An arginine juts from a helix of the bacterial plasmid maintenance system killer protein, offering a binder both a charged tip and a long stalk to lean against. That protein is our target, and the binder is a 63-residue miniprotein.

Target sequence: MTIRGFAREEVRRFFEAGAVPRRAGWASAAGVVARKLDLLDYAHALADLRSPPGNRLERMKGNLRGMHSIRVNDQWRVVFRWTEAGPVEVDVVDYH

Starting binder: MTPFEFLRVFLKVMEKHGVEVIKSKKGYAFIDKDDGVYSLWSWEEEKFIEFDSKEELLEEIRQ

The two are predicted to dock like this:
């Protein structure tokens, strides 16, 4: 399922055009973010994202309730809402 | 996806992003120094096995 929407324009531009956001705290991890976004874009079902296990697929709580995340590193995660049409509200968030 | 469909996609993504891939008798090894992830897609287990280091991964595929 292709990514259907982003919560943050800078993430969309990065995914679609390769523009690394200079002010993003995750800019130094941009290469990993790109790979994780590609894996998200190719996933057919939420369960596909459990592999490899280092993705640490997690259902979010609190203000991100209803969303899931996969790991970029110890600080950053790609978050998204999984829908039957594909992932939406895609963002990169500080999660430590 | 089936396990092999997933492997096919994963290989495509890793190759696109320049991740080192080693084909071995036990499966495909993935060495991602930027992410710090060392994993083996095992033919026998039809799943990923993660390793703490490149050295541990290489020892596993050596025999």
């Amino acid at each position: 399922m292709t990514i259907r929407g982003f919560a943050r324009e800078e993430v969309r531009r990065f995914f679609e055009a390769g523009a690394v956001p200079r002010r993003a705290g995750w800019a130094s991890a941009a290469g990993v973010v790109a790979r994780k976004l590609d894996l998200l874009d190719y996933a057919h079902a939420l369960a596909d994202l459990r592999s490899p296990p280092g993705n640490r697929l997690e259902r979010m709580k609190g203000n991100l309730r209803g969303m899931h995340s996969i790991r970029v590193n110890d600080q950053w995660r790609v978050v998204f809402r999984w829908t039957e049409a594909g992932p939406v509200e895609v963002d990169v968030v500080d999660y430590h | 996806m089936t396990p092999f469909e997933f492997l096919r996609v994963f290989l495509k993504v890793m190759e696109k992003h320049g991740v080192e891939v080693i084909k071995s008798k036990k499966g495909y090894a993935f060495i991602d120094k930027d992410d710090g992830v060392y994993s083996l897609w095992s033919w026998e287990e039809e799943k990923f096995i993660e390793f703490d280091s490149k050295e541990e991964l290489l020892e596993e595929i050596r025999q």

The arginine is the target's R35, and D38, L39 and Y42 follow along the same helix. The binder lays its first helix across them, while its fourth strand meets the target's S51 to G54 stretch. All structures and binding outcomes here are computed, not measured. Each variant is compared with the baseline, meaning the best design so far.

Q: Imagine the starting binder with F to L at position 10 and F to Q at position 48. F10, in the first helix, touches the target's L39 and P52; F48, in the fourth strand, touches its S51 and P52. How does affinity compare?

A: Predicted affinity is lower. L10 reaches only P52. Q48 hydrogen-bonds to S51 and meets the target's P52 and P53, while binder E50 loses its hydrogen bond to the target's G54 backbone. Reduced nonpolar packing may be responsible, though neither mutation can be singled out.

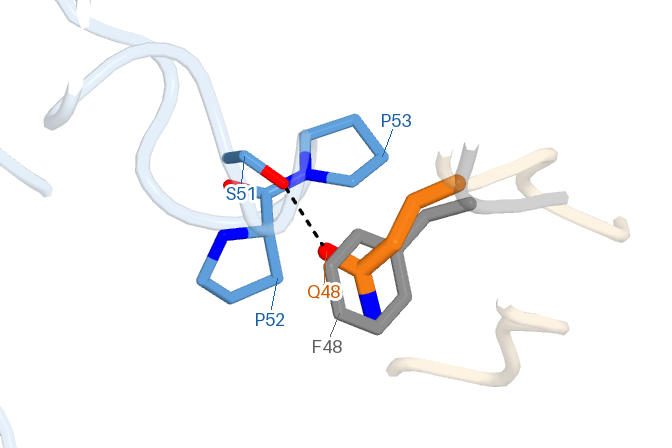
F to Q at position 48, with the old side chain gray, the new one orange and target S51, P52 and P53 blue. The close-ups each come from a single predicted structure, whose polar contacts are dashed; the text goes by what most predictions agree on, which may be fewer bonds.

Q: Is K to N at position 16, with H to D at position 17, harmful or helpful? On the binder's helix, K16 forms a salt bridge with target D38, and H17 hydrogen-bonds to it while resting against target A34 and R35.

A: Very harmful, by prediction. The variant cannot be placed reliably, so its contacts are unknown. Removing both partners of D38 and adding a negative charge nearby is a plausible cause.

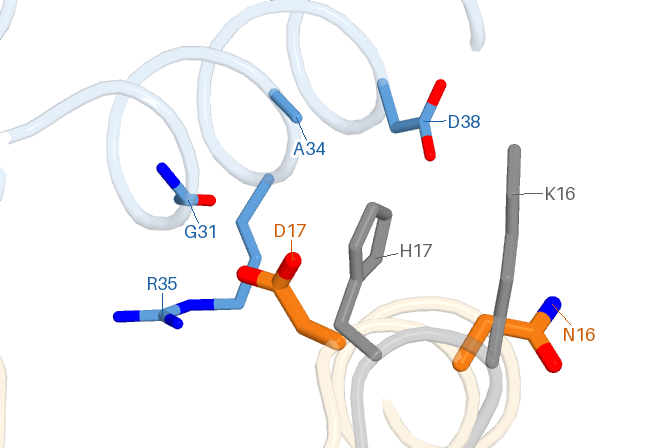
K to N at position 16 and H to D at position 17, overlaid on the baseline's pose beside target G31, A34, R35 and D38.

Q: How does F to G at position 10, removing the ring that meets target L39 and P52, change binding?

A: It erodes predicted binding. G10 makes no lasting contact, and among other shifts, binder E5 sits near the like-charged target D48. Glycine probably leaves a gap and may loosen the helix.

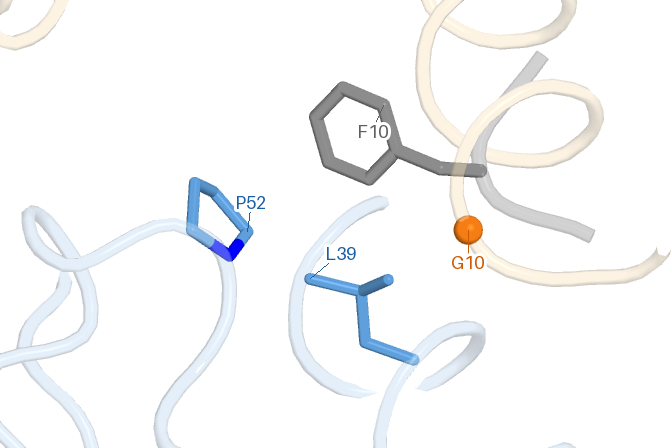
F to G at position 10, beside target L39 and P52.

Q: Suppose the only mutation is F to Y at position 48, whose ring lies against target S51 and P52. Where does affinity land?

A: Below the baseline, in the model. Y48 keeps those neighbors and adds target P53, and binder F6 reaches target L39. These contacts don't explain the drop.

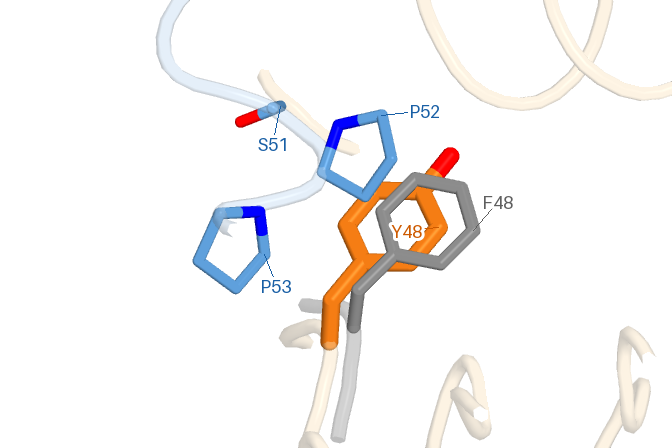
F to Y at position 48, with target S51, P52 and P53.

Q: Does K to Y at position 16, replacing the lysine paired with target D38, help or hurt?

A: It is predicted to hurt. Y16 only grazes D38, and a neutral ring seems a poor substitute for an opposite charge.

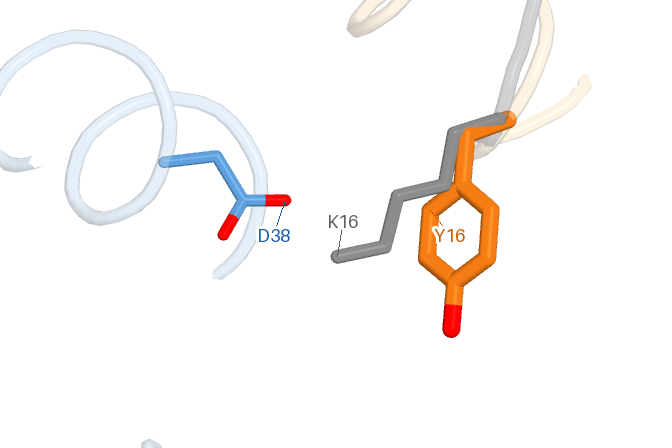
K to Y at position 16, next to target D38.

Q: What do F to M at position 6 and F to V at position 48 do to binding? F6, in the first helix, touches target S51, and F48 touches target S51 and P52.

A: They leave computed binding about as it is, and the baseline stays. M6 still meets S51, V48 sits against target P52 and P53, and binder F10 picks up S51. The nonpolar packing appears to rearrange at little net cost.

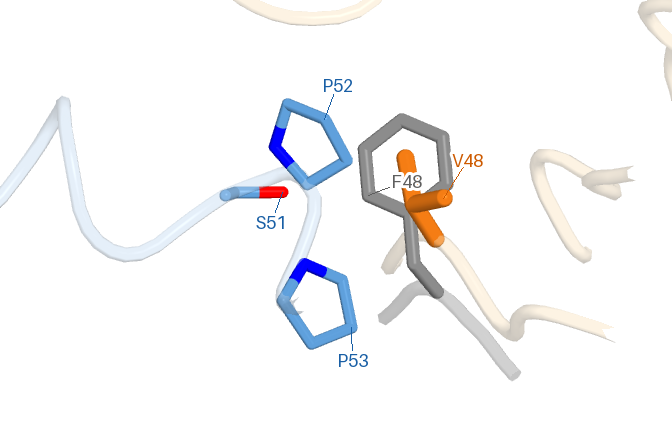
F to V at position 48, near target S51, P52 and P53.

Q: Picture K to E at position 16, again replacing the salt-bridge partner of target D38. How does affinity compare?

A: It is expected to be lower. E16 puts a negative charge beside D38, likely turning attraction into repulsion. Together with the tyrosine result, this suggests that the lysine's positive charge matters.

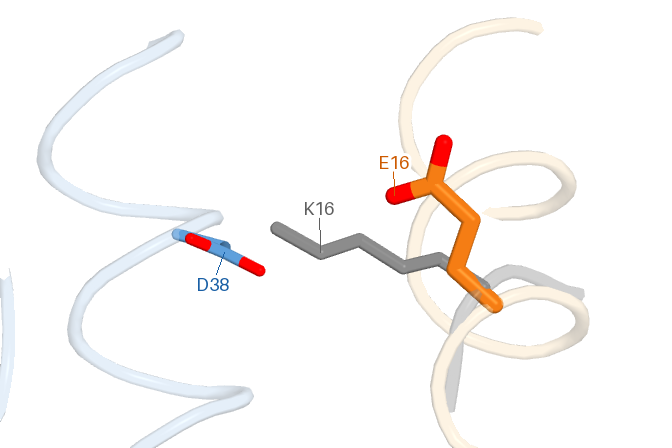
K to E at position 16, beside target D38.

Q: Is D to A at position 35 harmful or helpful? This binder loop residue touches target V32 and forms a salt bridge with target K36.

A: Helpful, the prediction says, and the variant becomes the baseline. A35 gives up the bridge but keeps V32, and its backbone hydrogen-bonds to target R71. Binder F6 gains target P52, and binder E50 pairs with target R56. A small, neutral side chain may let the loop settle more comfortably.

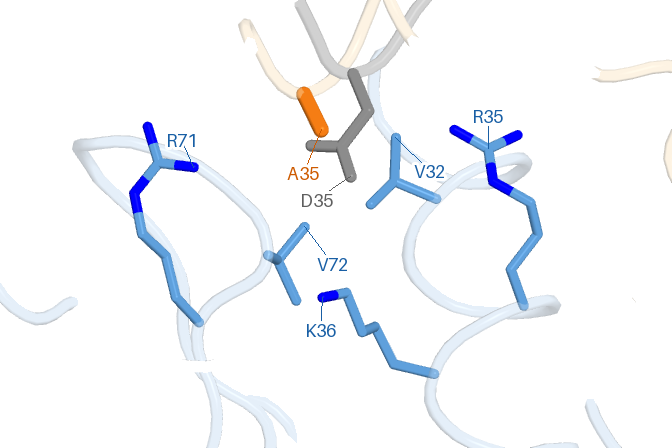
D to A at position 35, among target V32, R35, K36, R71 and V72.

Q: How does E to K at position 50 affect binding? E50, in the fourth strand, rests on target P53, hydrogen-bonds to the G54 backbone and pairs with R56.

A: It weakens modelled binding. K50 loses those interactions and brings a positive charge close to R56, which probably repels it.

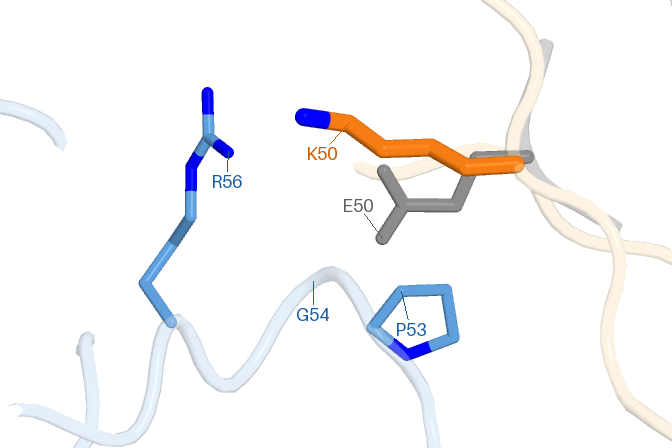
E to K at position 50, with target P53, G54 and R56.

Q: Imagine F to Y at position 10 plus D to E at position 34. F10 contacts target L39 and P52, while the binder's loop residue D34 only brushes target V32 and R35. What happens to affinity?

A: Predicted affinity rises, and both mutations carry forward. Y10 keeps the same partners. E34 forms a salt bridge with R35, lies against target G31 and V32, and hydrogen-bonds to the G31 backbone. Glutamate's longer reach is an appealing explanation, but the two mutations are not tested separately.

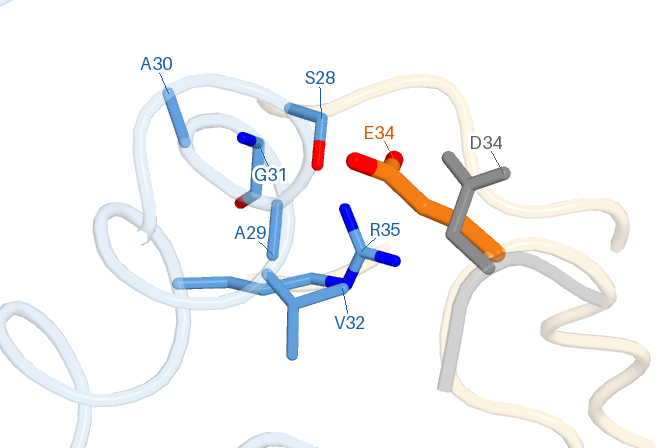
D to E at position 34, beside target S28 through V32 and R35.

Q: Does M to L at position 1, with E to L at position 50, help or harm the complex? The binder's terminal M1 touches target A43, H44 and D48, with a backbone hydrogen bond to D48. E50 engages target P53, G54 and R56.

A: The predicted harm is large. L1 keeps everything but A43, whereas L50 retains only P53. Losing the glutamate's polar interactions may matter most, although position 1 could contribute.

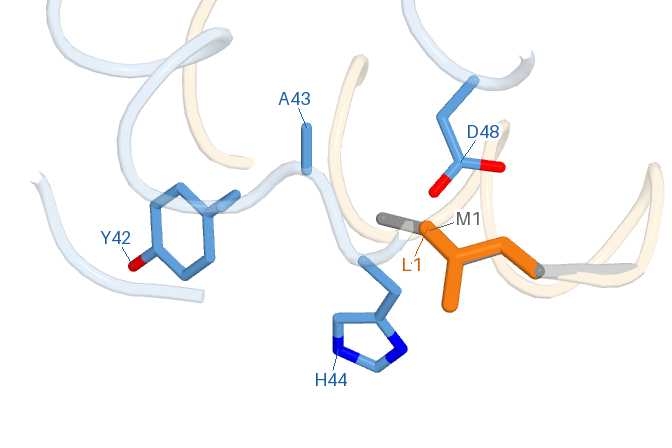
M to L at position 1, near target Y42, A43, H44 and D48.

Q: How does F to L at position 6, where the ring now touches target S51 and P52, change binding?

A: It boosts predicted binding and joins the baseline. L6 sits against target D48 and S51, and binder F48 regains S51. Meanwhile, binder M1 loses target A43, and binder E34 loses target G31. Leucine may simply fit better, but this mixed exchange gives no clear reason.

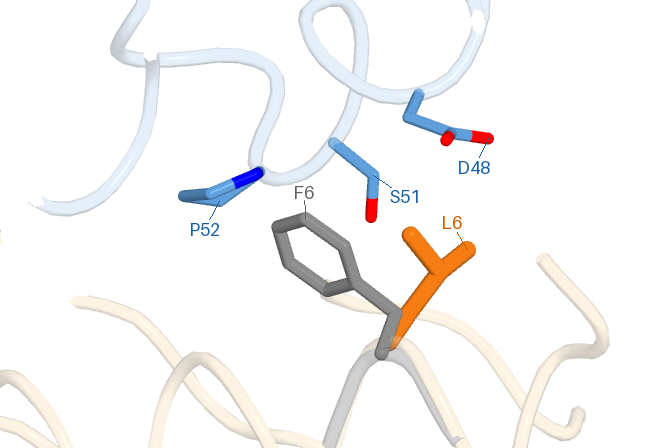
F to L at position 6, with target D48, S51 and P52.

Q: Take H to E at position 17 together with E to L at position 50. H17 contacts target A34, R35 and D38, and E50 in this baseline touches just target P53. How does affinity compare?

A: Computed affinity is far lower. E17 keeps R35 but loses A34 and trades its hydrogen bond with D38 for a likely repulsion. L50 rests on target P53 and G54, while binder L6 and F48 both lose target S51. This variant alone cannot divide the blame.

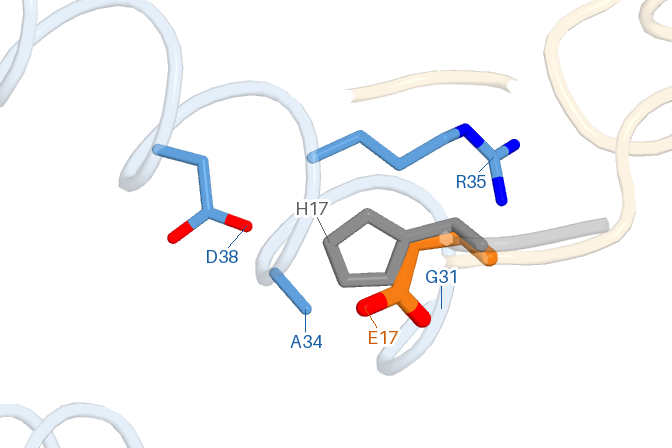
H to E at position 17, beside target G31, A34, R35 and D38.

Q: Is E to Y at position 50, replacing the glutamate on target P53, harmful or helpful?

A: Strongly harmful in the model. Y50 covers target P53 and G54 and hydrogen-bonds to the G54 backbone. Elsewhere the binder gains hydrogen bonds to target Y42 and G31, but loses the one to R71 and its packing on S51. Every replacement tried here removes a negative charge, so attraction to target R56 may count even without a steady salt bridge.

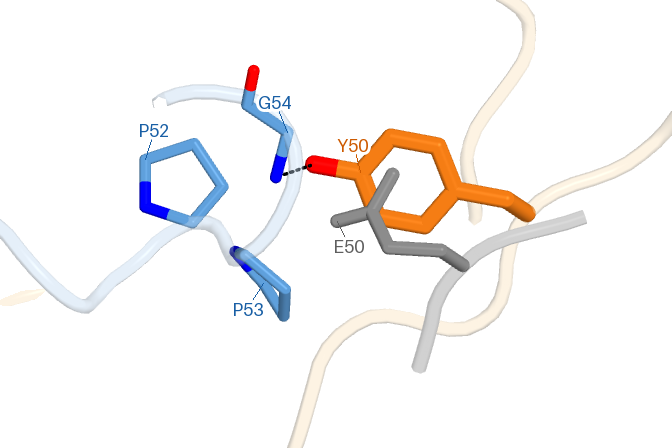
E to Y at position 50, next to target P52, P53 and G54.

Q: What do D to G at position 32 and V to S at position 37 do to binding? D32, in the binder's second strand, pairs with target R35; V37, in the third, skims target R71.

A: They reduce predicted binding. G32 has no stable contact, S37 only grazes R35, and binder A35 slips off target V32. The missing salt bridge could explain it, as could strands made less stable by glycine and serine.

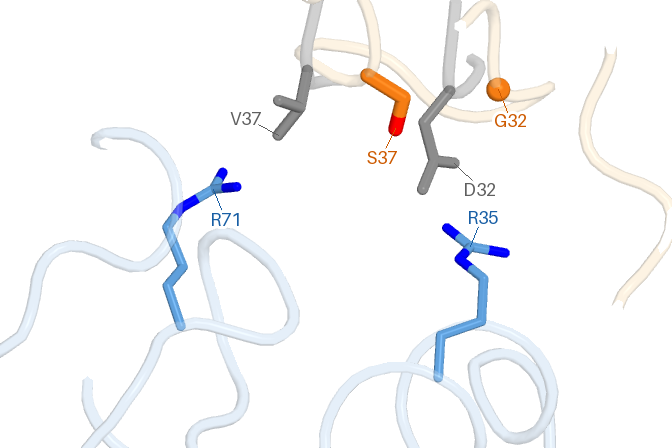
D to G at position 32 and V to S at position 37, with target R35 and R71.

Q: Suppose that same partner of target R35 changes by D to E at position 32. Where does affinity land?

A: Predicted affinity is comparable, so the baseline keeps D32. E32 preserves the salt bridge. Binder E50 regains target R56, while binder L6 and E34 lose target S51 and V32, respectively. Charge seems to matter more here than length.

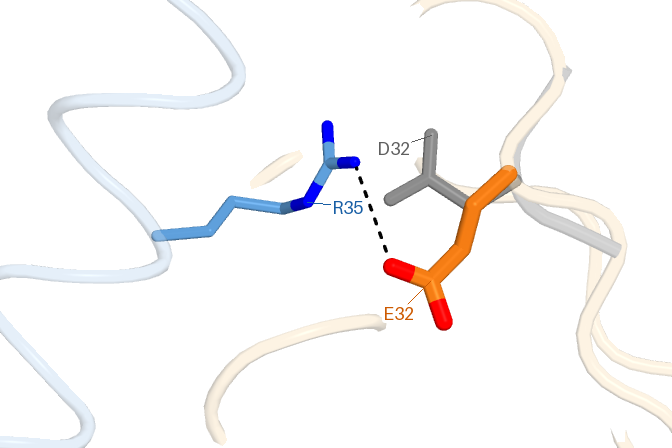
D to E at position 32, beside target R35.

Q: Does K to T at position 12 help or hurt? In this baseline, the helix residue K12 makes only glancing contact with target Y42.

A: Neither; the prediction is roughly neutral, and K12 stays. T12 is just as marginal against Y42, so there is probably little to gain or lose.

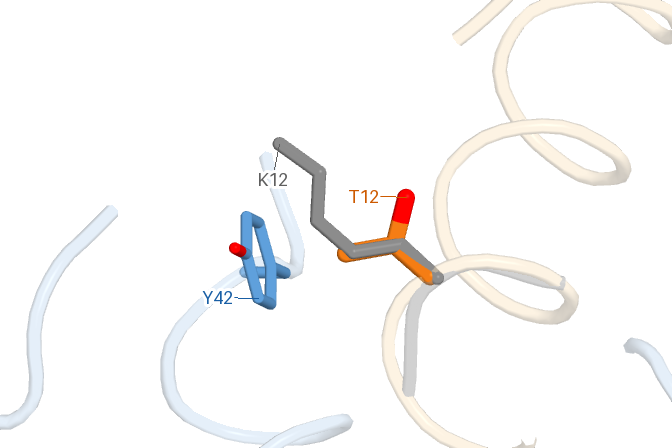
K to T at position 12, near target Y42.

Q: How does H to E at position 17 change binding on its own? H17 leans on target A34 and R35 and hydrogen-bonds to target D38.

A: It erodes modelled binding. E17 holds on to R35 but faces D38 with a like charge, the probable cause, and binder L6 loses target S51. The drop is smaller than when L50 accompanies it, suggesting that the leucine carries its own cost.

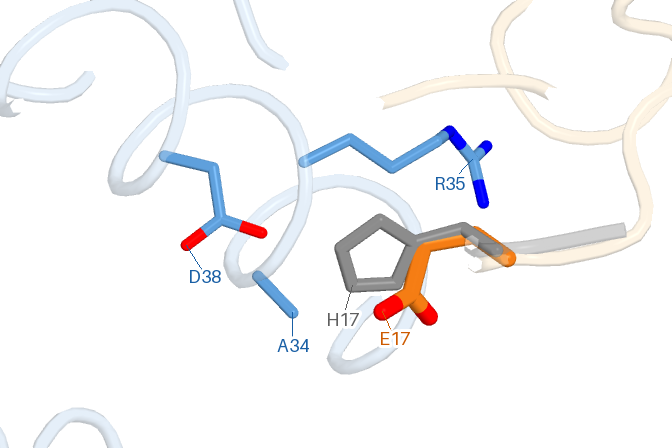
H to E at position 17, with target A34, R35 and D38.

The best design overall combines F to L at position 6, F to Y at position 10, D to E at position 34 and D to A at position 35. It is predicted to bind far better than the start, and its interface is modelled with confidence.

Final binder: MTPFELLRVYLKVMEKHGVEVIKSKKGYAFIDKEAGVYSLWSWEEEKFIEFDSKEELLEEIRQ

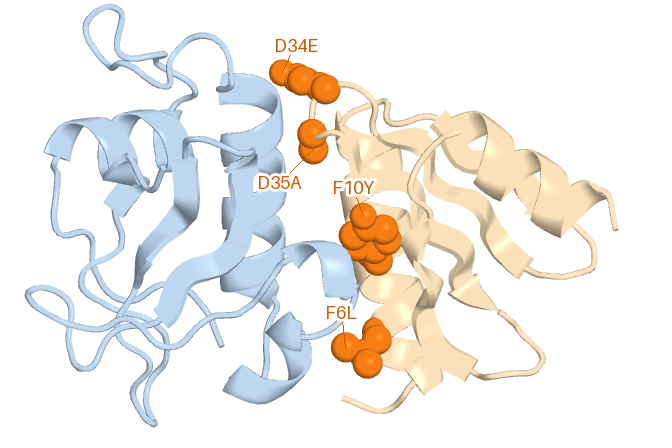
The final complex, with the target pale blue, the binder pale orange and side chains that differ from the start as orange spheres.

So what does this target want? The predictions favor matching its charges. Target D38 suits a lysine at binder position 16 and a hydrogen-bonding histidine at 17. Target R35 suits acidic side chains at binder positions 32 and 34, with binder V13, M14 and V19 packed around it. Binder position 50, near target R56, does best as glutamate.

Elsewhere, the predictions favor fit over bulk. On the binder, that means leucine at 6, an aromatic ring at 10 spanning target L39 and P52, a small alanine at 35 beside target V32, and a nonpolar side chain at 48 against the target's prolines. They disfavor acids at 16 or 17, glycine at 10, tyrosine at 16 or 48, and giving up the negative charge at 50, even for a residue that makes new contacts.